# Side-chain changes in an antibody Fv modelled against HPr

The starting design was an antibody Fv directed at the phosphocarrier protein HPr from Eubacteriales. All structures and binding outcomes described here were computed, not measured.

Target sequence: MISRTVTVNNNYGLHARPATFFIQKANSYKSSIWVDKDERRVNAKSLLGVLSLGIEKGMEITLIADGEDESVALDGLAALIETGFNE

Starting design: VH: QVQLVESGPEMRKPGESLKISCKTSGYSFKNYHIAWVRQLPGKGLQWMGIINLGESPARYHPSVQGHVTMSTDSSLTTAYLQWSSLKASDTGIYYCARLNTGKEKSNVLDSWGQGTLVTVSS VL: DIQLTQSPDSLAVSLGERATINCKSSQSLFYEPLNKNYLAWYQHKSGQPPKLLFFWASIRASGVSDRFSGSGSGTDFTLTIDNLQAEDVALYYCQHYLSSPKNFGQGTKLEIK

Modelled complex:
């Protein structure tokens, strides 16, 4: 199990299209993946879970991955956030 | 300024318990993990596993699963490696190392402790 | 689990010459979506902790001499030391970090001939 803290800097945060891209990317990995914000942890593969955190621009979140592909999962999701969801 | 300071050398008999420490300083522990790497006599470096200094459970290499316990104390910024019952085959040098999860050096061991010599003999 | 096999197990090279160490992975370490090879190299001198030399197969860590170079992709990787110096006598390890466990190669002992 490994984790990485990232700042969300895109205008919509993890809502709308960014949230869809995020959960689609998360679902491409075999690892269990979680998003932690303010001591609340949700399944990163669940759109409703991710939306429930209310992640807006400027917020800090922790990505957590546990499984065989945990390293690439964490790096891939962090890169998606850091590139502003390729937009 | 990143430092990992391990506890001193240990001598034990088979069946005894032992807890060694790795005190960290000079970085935020929330974003970093501590790996344990050992070198047994006549062998190379062996990955033992990883633990988050926060609260995440440890992940062990199968060869040490059930034999060692990794733990942390976040108030002391310290990671621990523990045996409840040592074997003579546990004799070796035990390193702690920071696993970086940052953007540029993700998943590499970029800072190492000096090593703890553990000697287990009848 | 991904296994790493280094070759040779040991080598002796004359001062000023080139040393070449190979690392072969049982599975590809290349992750196409990020265009990265999840391989690192370490130097382990007697009486010292291991030192990171390269990550992403070819990216030199801070403080590592430009006489060292890392190359390769997929399953085959190479560490090269040009103009060998006495201070380069050490054990050298490759390590993958694509998946768990993050195994090391068995190591290569480098000596002066």
């Amino acid at each position: 199990m490994i984790s990485r803290t990232v700042t969300v800097n895109n205008n919509y945060g993890l809502h709308a299209r960014p949230a869809t891209f995020f959960i689609q990317k998360a679902n491409s990995y075999k690892s269990s993946i979680w998003v932690d914000k303010d001591e609340r942890r949700v399944n990163a593969k669940s759109l409703l879970g991710v939306l429930s955190l209310g992640i807006e621009k400027g917020m800090e979140i922790t990505l957590i991955a546990d499984g065989e592909d945990e390293s690439v999962a964490l790096d891939g999701l962090a890169a998606l956030i850091e590139t502003g969801f390729n937009e | 300024q990143v430092q990992l300071v391990e506890s001193g050398p240990e001598m034990r008999k088979p069946g005894e318990s032992l807890k060694i420490s790795c005190k960290t300083s000079g970085y935020s522990f929330k974003n970093y993990h501590i790996a344990w790497v050992r070198q047994l006599p006549g062998k190379g470096l062996q990955w033992m596993g990883i633990i988050n200094l926060g609260e995440s459970p440890a992940r062990y290499h199968p060869s040490v699963q059930g034999h060692v316990t990794m733990s942390t104390d976040s108030s002391l910024t310290t990671a621990y490696l523990q045996w409840s019952s040592l074997k003579a085959s546990d004799t070796g040098i035990y390193y702690c190392a920071r696993l970086n999860t940052g953007k540029e050096k993700s998943n590499v061991l970029d800072s190492w402790g000096q090593g703890t010599l553990v000697t287990v003999s009848s | 689990d991904i296994q790493l096999t280094q070759s040779p197990d040991s080598l002796a090279v004359s001062l000023g010459e080139r040393a070449t160490i190979n690392c072969k992975s049982s599975q590809s370490l290349f992750y196409e979506p990020l265009n990265k090879n999840y391989l690192a190299w370490y130097q382990h001198k007697s009486g010292q902790p291991p030192k990171l030399l390269f990550f992403w197969a070819s990216i030199r860590a801070s403080g590592v001499s430009d006489r060292f170079s890392g190359s390769g992709s997929g399953t085959d990787f190479t560490l090269t030391i040009d103009n060998l110096q006495a201070e380069d006598v050490a054990l050298y390890y490759c390590q993958h970090y694509l998946s768990s466990p993050k195994n090391f190669g068995q190591g290569t002992k480098l000596e002066i001939k």

Numbering runs sequentially along each chain, not by an antibody scheme. Residues marked VH or VL belong to the binder, and all others to HPr.

VH lay along HPr's first strand, where VH Asn31 hydrogen-bonded to Thr5, and VH His33 and VH Thr101 to Ser3. VH Glu55 paired with Arg41, and VH Arg59 with Asp66 and Glu70. CDR-H3 and VL shared the helix carrying Glu70, Ser71, Val72 and Asp75. Each round modified the reference, meaning the best design up to that point.

## Round 1: VH H33M and VH E55W

Put simply, VH H33M with VH E55W was predicted to make the Fv hold HPr less tightly. In CDR-H1, methionine lay against Met1 and Ile2 but could not reproduce histidine's hydrogen bonding to Ser3. In CDR-H2, tryptophan rested on Asp36 and Arg41 in place of the salt bridge to Arg41. Either trade of polar pairing for packing may have been costly.

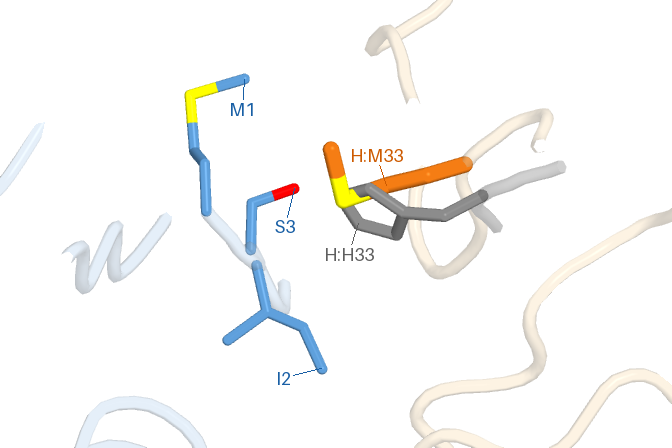
VH H33M beside Met1, Ile2 and Ser3, with the old side chain gray, the new one orange and target residues blue. In every panel, a dashed line is a polar contact in that particular model; some don't hold up in repeat predictions, and the text doesn't count them.

## Round 2: VL Y31R and VL S99D

Predicted affinity after VL Y31R and VL S99D turned out far lower, and the complex could not be modelled reliably. VL Tyr31 in CDR-L1 had hydrogen-bonded to Tyr29 and covered Val72, while VL Ser99 in CDR-L3 had sat against Glu68. Losing the ring or placing an acid beside Glu68 could each explain the result.

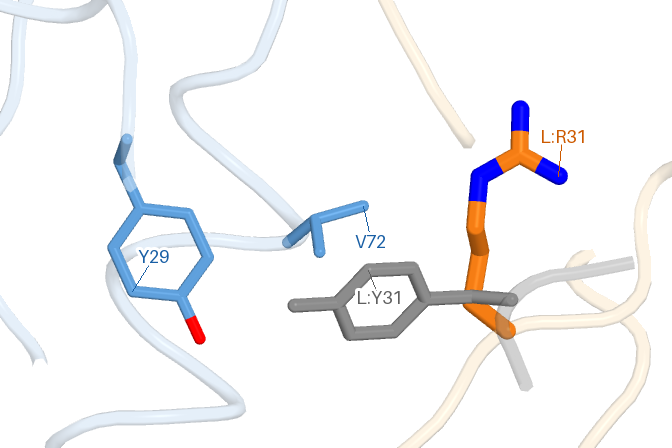
VL Y31R with target Tyr29 and Val72.

## Round 3: VH E55Q and VH T101Q

Computed against the reference, VH E55Q with VH T101Q was strongly negative for binding. No dependable binding arrangement emerged. The former removed the charge facing Arg41, and the latter replaced a short CDR-H3 side chain that had hydrogen-bonded to the Ser3 backbone.

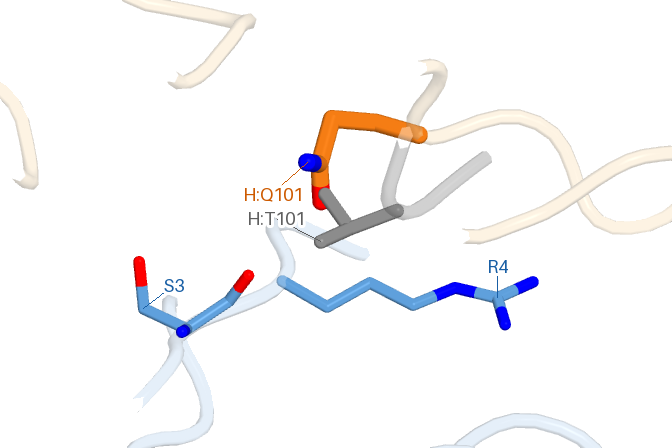
VH T101Q with target Ser3 and Arg4.

## Round 4: VH T101Q and VL Y97T

The VH T101Q, VL Y97T variant looked like a much worse binder in the prediction, again with its placement uncertain. VL Tyr97 in CDR-L3 had bonded to Ser71 through its backbone. The change shared with round 3 suggested that glutamine was too long for the spot beside Ser3, though it was never tested alone.

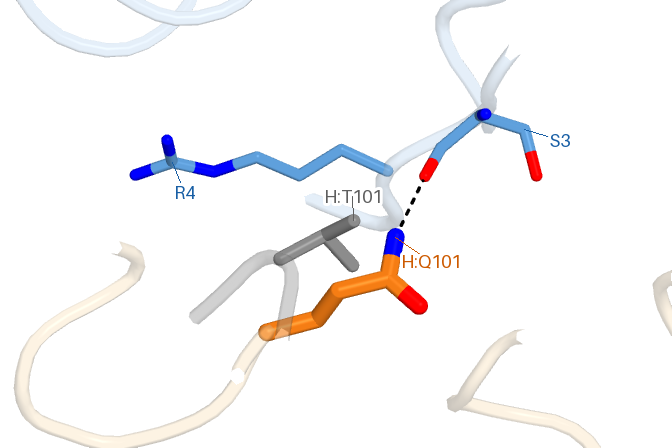
VH T101Q beside target Ser3 and Arg4.

## Round 5: VH N52F

Of the reference and the VH N52F variant, the better predicted binder was the reference. Asparagine in CDR-H2 had only grazed Ser3, whereas phenylalanine pressed against it. VH His33 lost its bond to the Ser3 side chain and VL Lys102 its salt bridge to Glu70, so the ring may have displaced the Fv.

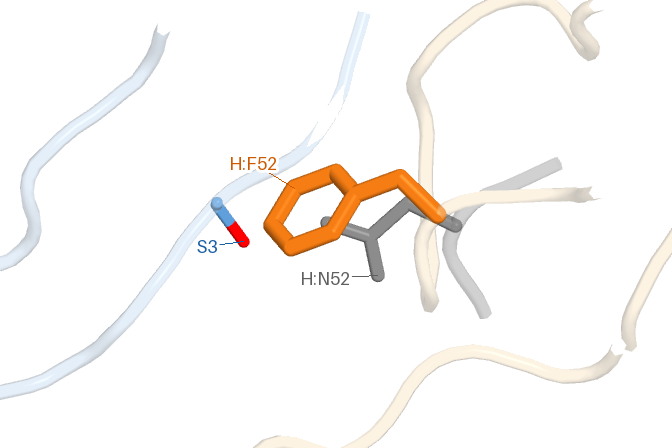
VH N52F with target Ser3.

## Round 6: VH S56T and VL K102R

For predicted binding, VH S56T with VL K102R was beneficial, and both were carried forward. Threonine in CDR-H2 touched Met1 less than serine had. Arginine in CDR-L3 kept the Glu70 salt bridge and added a hydrogen bond to Ser71, as its broad guanidinium group allows. VH Thr101 settled against Ile2 and VH Asn107 against Ser71, although VH His33 lost its bond to the Ser3 side chain. This round alone could not apportion the gain.

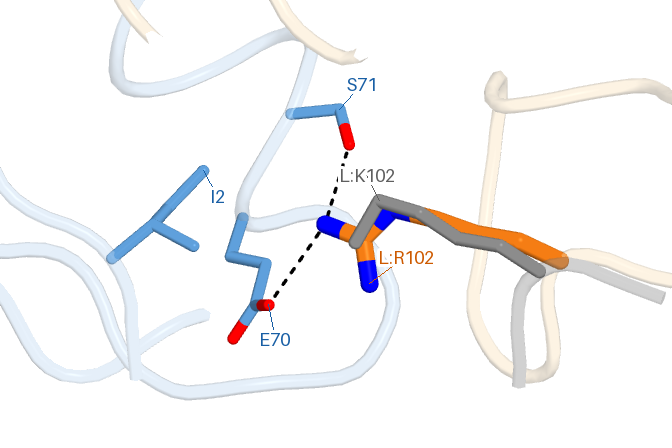
VL K102R with target Ile2, Glu70 and Ser71.

## Round 7: VL R102Y

In short, VL R102Y made the modelled Fv grip HPr far less tightly. Tyrosine hydrogen-bonded to Glu70 and Ser71 but offered no salt bridge, and CDR-H3 lost packing against Ile2, Arg4 and Ser71. This acidic end of the helix apparently called for a positive charge.

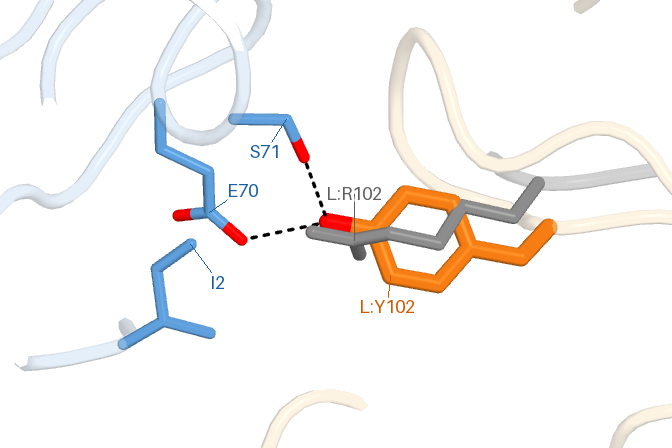
VL R102Y with target Ile2, Glu70 and Ser71.

## Round 8: VH K103P and VL R102N

Computed affinity following VH K103P and VL R102N was much lower. VH Lys103 in CDR-H3 had lain along Arg4 and Glu82, which proline scarcely reached. Asparagine, short and neutral, made no lasting contact where arginine had held Glu70 and Ser71. Either loss could have contributed.

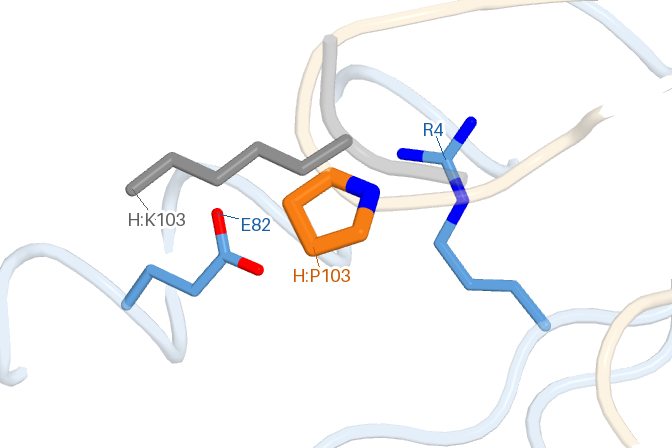
VH K103P with target Arg4 and Glu82.

## Round 9: VH T56S and VL L98Y

Modelled against the reference, VH T56S with VL L98Y was strongly unfavorable for binding. Serine brushed Met1 much as threonine had. Tyrosine in CDR-L3 packed on Val72, which leucine had hardly met. However, VH Asn107 switched its hydrogen bond from Ser71 to Asp75, and CDR-H3 lost packing on Ile2 and Arg4, possibly outweighing the new contact.

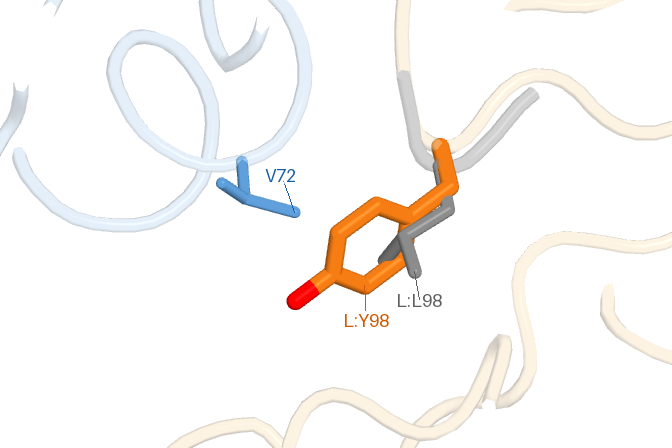
VL L98Y with target Val72.

## Round 10: VH H33F

The VH H33F variant appeared to be a far poorer binder in the model. Phenylalanine covered Met1, Ile2 and Ser3 but lacked the ring nitrogen needed to bond to the Ser3 backbone. VH Asn107 also came away from Ser71. The strand seemed to need a polar partner more than extra hydrophobic cover.

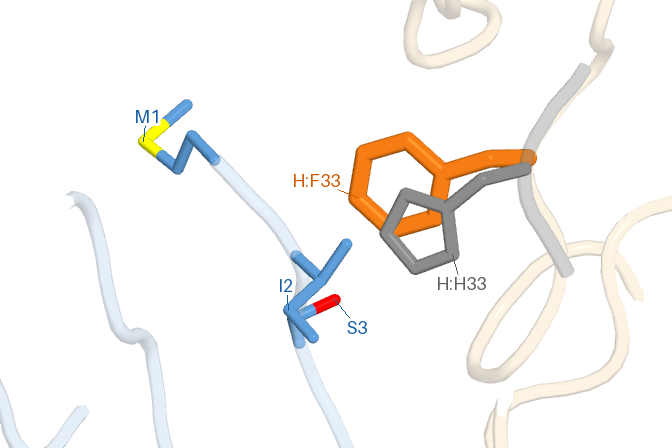
VH H33F with target Met1, Ile2 and Ser3.

## Round 11: VH H33L and VL R102Y

Between the reference and the VH H33L, VL R102Y variant, the prediction favored the reference by a wide margin. Leucine retained only the packing on Ile2, and tyrosine again reduced the Glu70 salt bridge to hydrogen bonding. A new bond from the VH Thr101 backbone to Arg4 did not compensate. Since VL R102Y had fared badly alone, leucine's share was unclear.

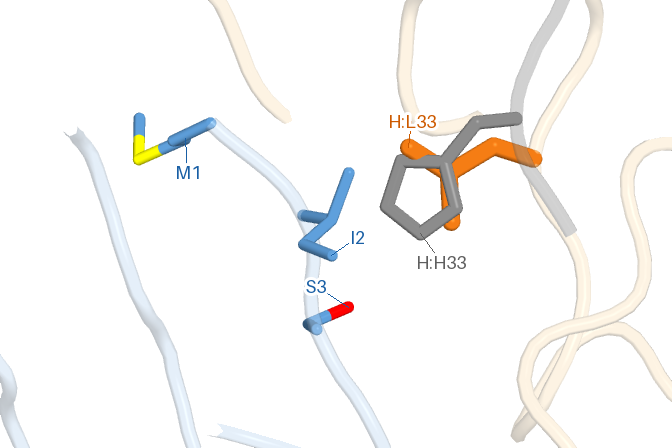
VH H33L with target Met1, Ile2 and Ser3.

## Round 12: VL Y97L

For computed binding to HPr, VL Y97L was beneficial, and it joined the reference. The backbone bond from this position to Ser71 persisted, while neighboring VL Leu98 gained a backbone-to-backbone bond with Ser71. VL Tyr31 packed on Tyr29 and VH Pro57 on Met1, though VH Arg59 lost its salt bridge to Glu70. The benefit was probably indirect, with leucine letting CDR-L3 seat better against the helix.

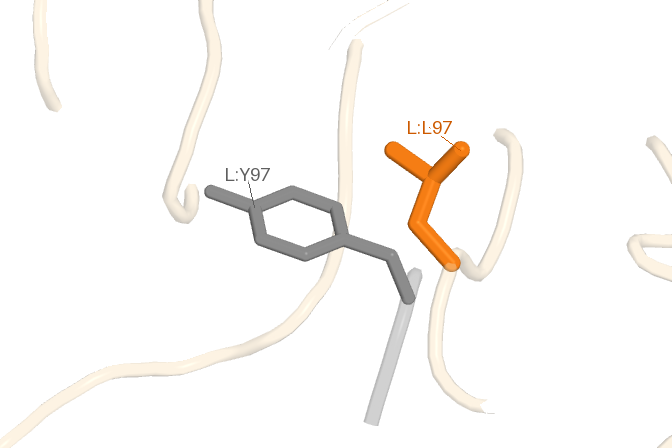
VL Y97L, with no target residue close enough to be drawn.

## Round 13: VL L98Y and VL S99L

Simply put, VL L98Y with VL S99L left the Fv predicted to bind about as before, and neither was kept. Tyrosine exchanged backbone bonding to Ser71 for packing on Val72. Leucine lay against Asp69, giving up serine's contacts with Glu68 and Glu70. A new VL Ser100 backbone bond to Glu68 and the restored bridge from VH Arg59 to Glu70 may have balanced the losses.

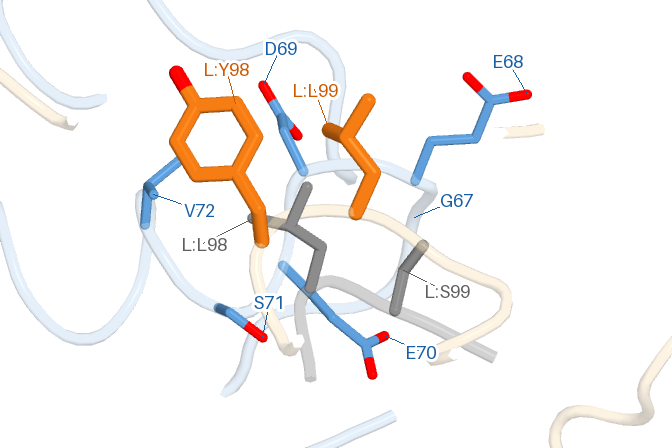
VL L98Y and VL S99L with target Gly67 through Val72.

## Round 14: VH E55D and VL L97Y

Expected affinity after VH E55D and VL L97Y came out far lower. VH Glu55 by now only skimmed Arg41, and the shorter aspartate found no stable partner. Tyrosine kept the backbone bond to Ser71, but VH Lys30 parted from Glu60, and VH Asn31 from Arg4 and Thr5. Undoing round 12 probably contributed, though aspartate may have too.

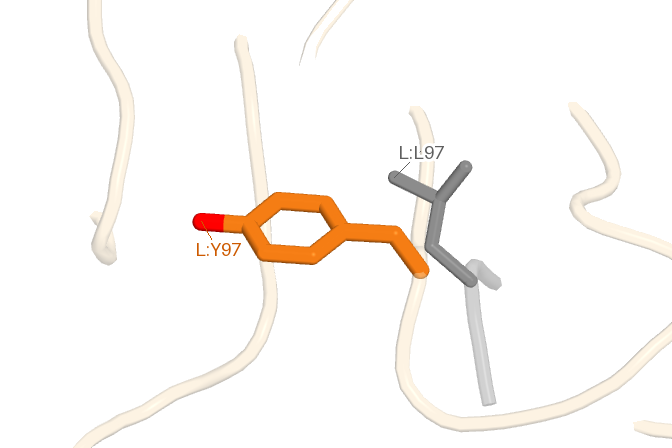
VL L97Y, with no target residue near enough to be shown.

## Round 15: VL R102K

Computed against the reference, VL R102K was strongly negative for binding. Lysine preserved the Glu70 salt bridge but not the bond to Ser71. VL Ser99 also lost its hold on Glu68 and Glu70, although VL Ser100 gained a bond to Glu70. Charge alone seemed insufficient, supporting a real role for arginine in round 6.

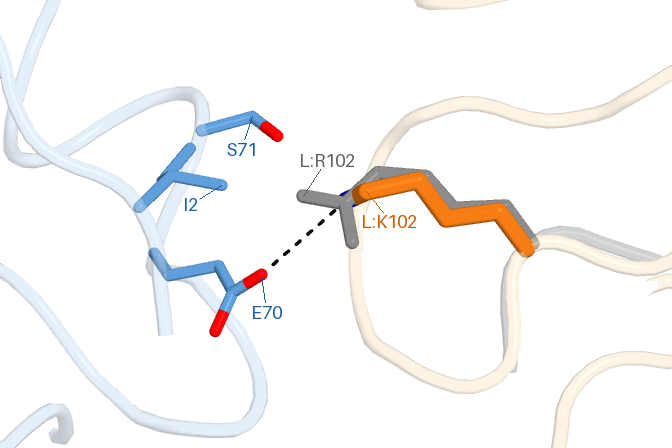
VL R102K with target Ile2, Glu70 and Ser71.

## Round 16: VL K36T and VL S100T

The VL K36T, VL S100T variant looked neither better nor worse in predicted binding, so the reference stood. VL Lys36 in CDR-L1 had only brushed Asp75, and threonine lost that touch. At VL position 100 in CDR-L3, serine and threonine alike merely grazed Glu70. Both positions appeared peripheral.

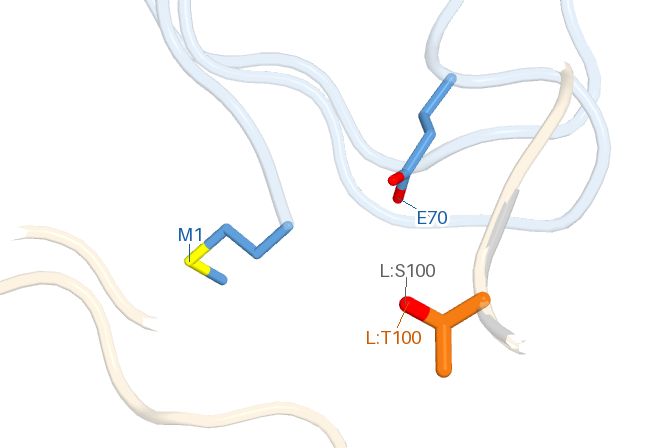
VL S100T with target Met1 and Glu70.

## Round 17: VH H33F and VH G102S

Of the reference and the VH H33F, VH G102S variant, the reference was the stronger modelled binder. Phenylalanine packed on Ile2 and Ser3 but again forfeited the bond to the Ser3 backbone. Serine in CDR-H3, like glycine, hardly touched Arg4. VH Lys103 gained a salt bridge to Glu82, which evidently did not make up the difference.

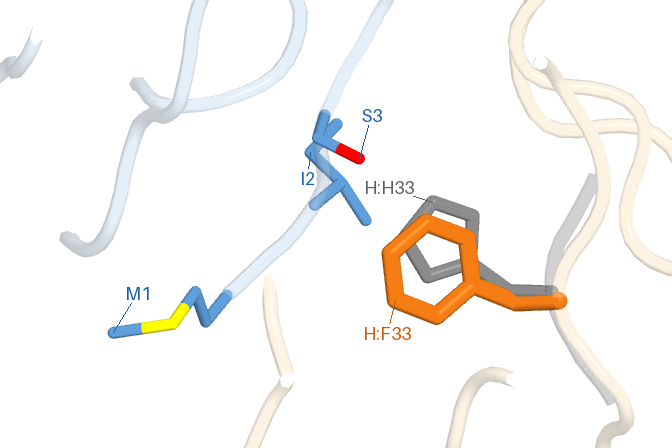
VH H33F beside target Met1, Ile2 and Ser3.

## The best design and what HPr wants

The best design came from round 12 and carried VH S56T, VL Y97L and VL K102R. It was predicted to bind far better than the start, with a confidently modelled interface.

Final design: VH: QVQLVESGPEMRKPGESLKISCKTSGYSFKNYHIAWVRQLPGKGLQWMGIINLGETPARYHPSVQGHVTMSTDSSLTTAYLQWSSLKASDTGIYYCARLNTGKEKSNVLDSWGQGTLVTVSS VL: DIQLTQSPDSLAVSLGERATINCKSSQSLFYEPLNKNYLAWYQHKSGQPPKLLFFWASIRASGVSDRFSGSGSGTDFTLTIDNLQAEDVALYYCQHLLSSPRNFGQGTKLEIK

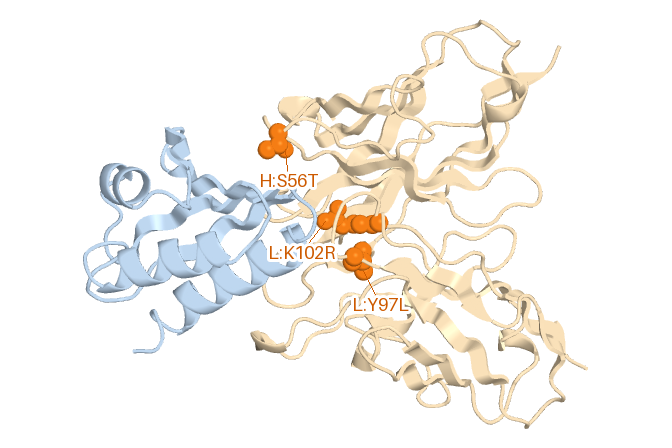
The final complex, with the target pale blue, the binder pale orange and side chains differing from the start as orange spheres.

Along HPr's first strand, the predictions favored compact hydrogen-bonding residues: VH His33 and VH Thr101 against Ile2 and the Ser3 backbone, and VH Asn31 against Arg4 and Thr5. At the start of the helix they favored arginine at VL 102, combining charge for Glu70 with a bond to Ser71. They also preferred leucine to tyrosine at VL 97, where the CDR-L3 backbone met Ser71.

The final model further relied on aromatic VL Tyr31 and VL Tyr38 over Val72, with VL Tyr38, VH Ser106 and VH Asn107 bonding to Asp75. Basic VH Lys30 and VH Arg59 met Glu60 and Asp66. None of these positions was varied alone.

The predictions argued against nonpolar replacements for VH His33, phenylalanine at VH 52, and lysine or neutral residues at VL 102. On evidence from paired changes only, they also discouraged glutamine at VH 101 and charges at VL 31 and VL 99. Above all, they disfavored extra packing bought at the cost of bonds to the Ser3 backbone, Glu70 or Ser71.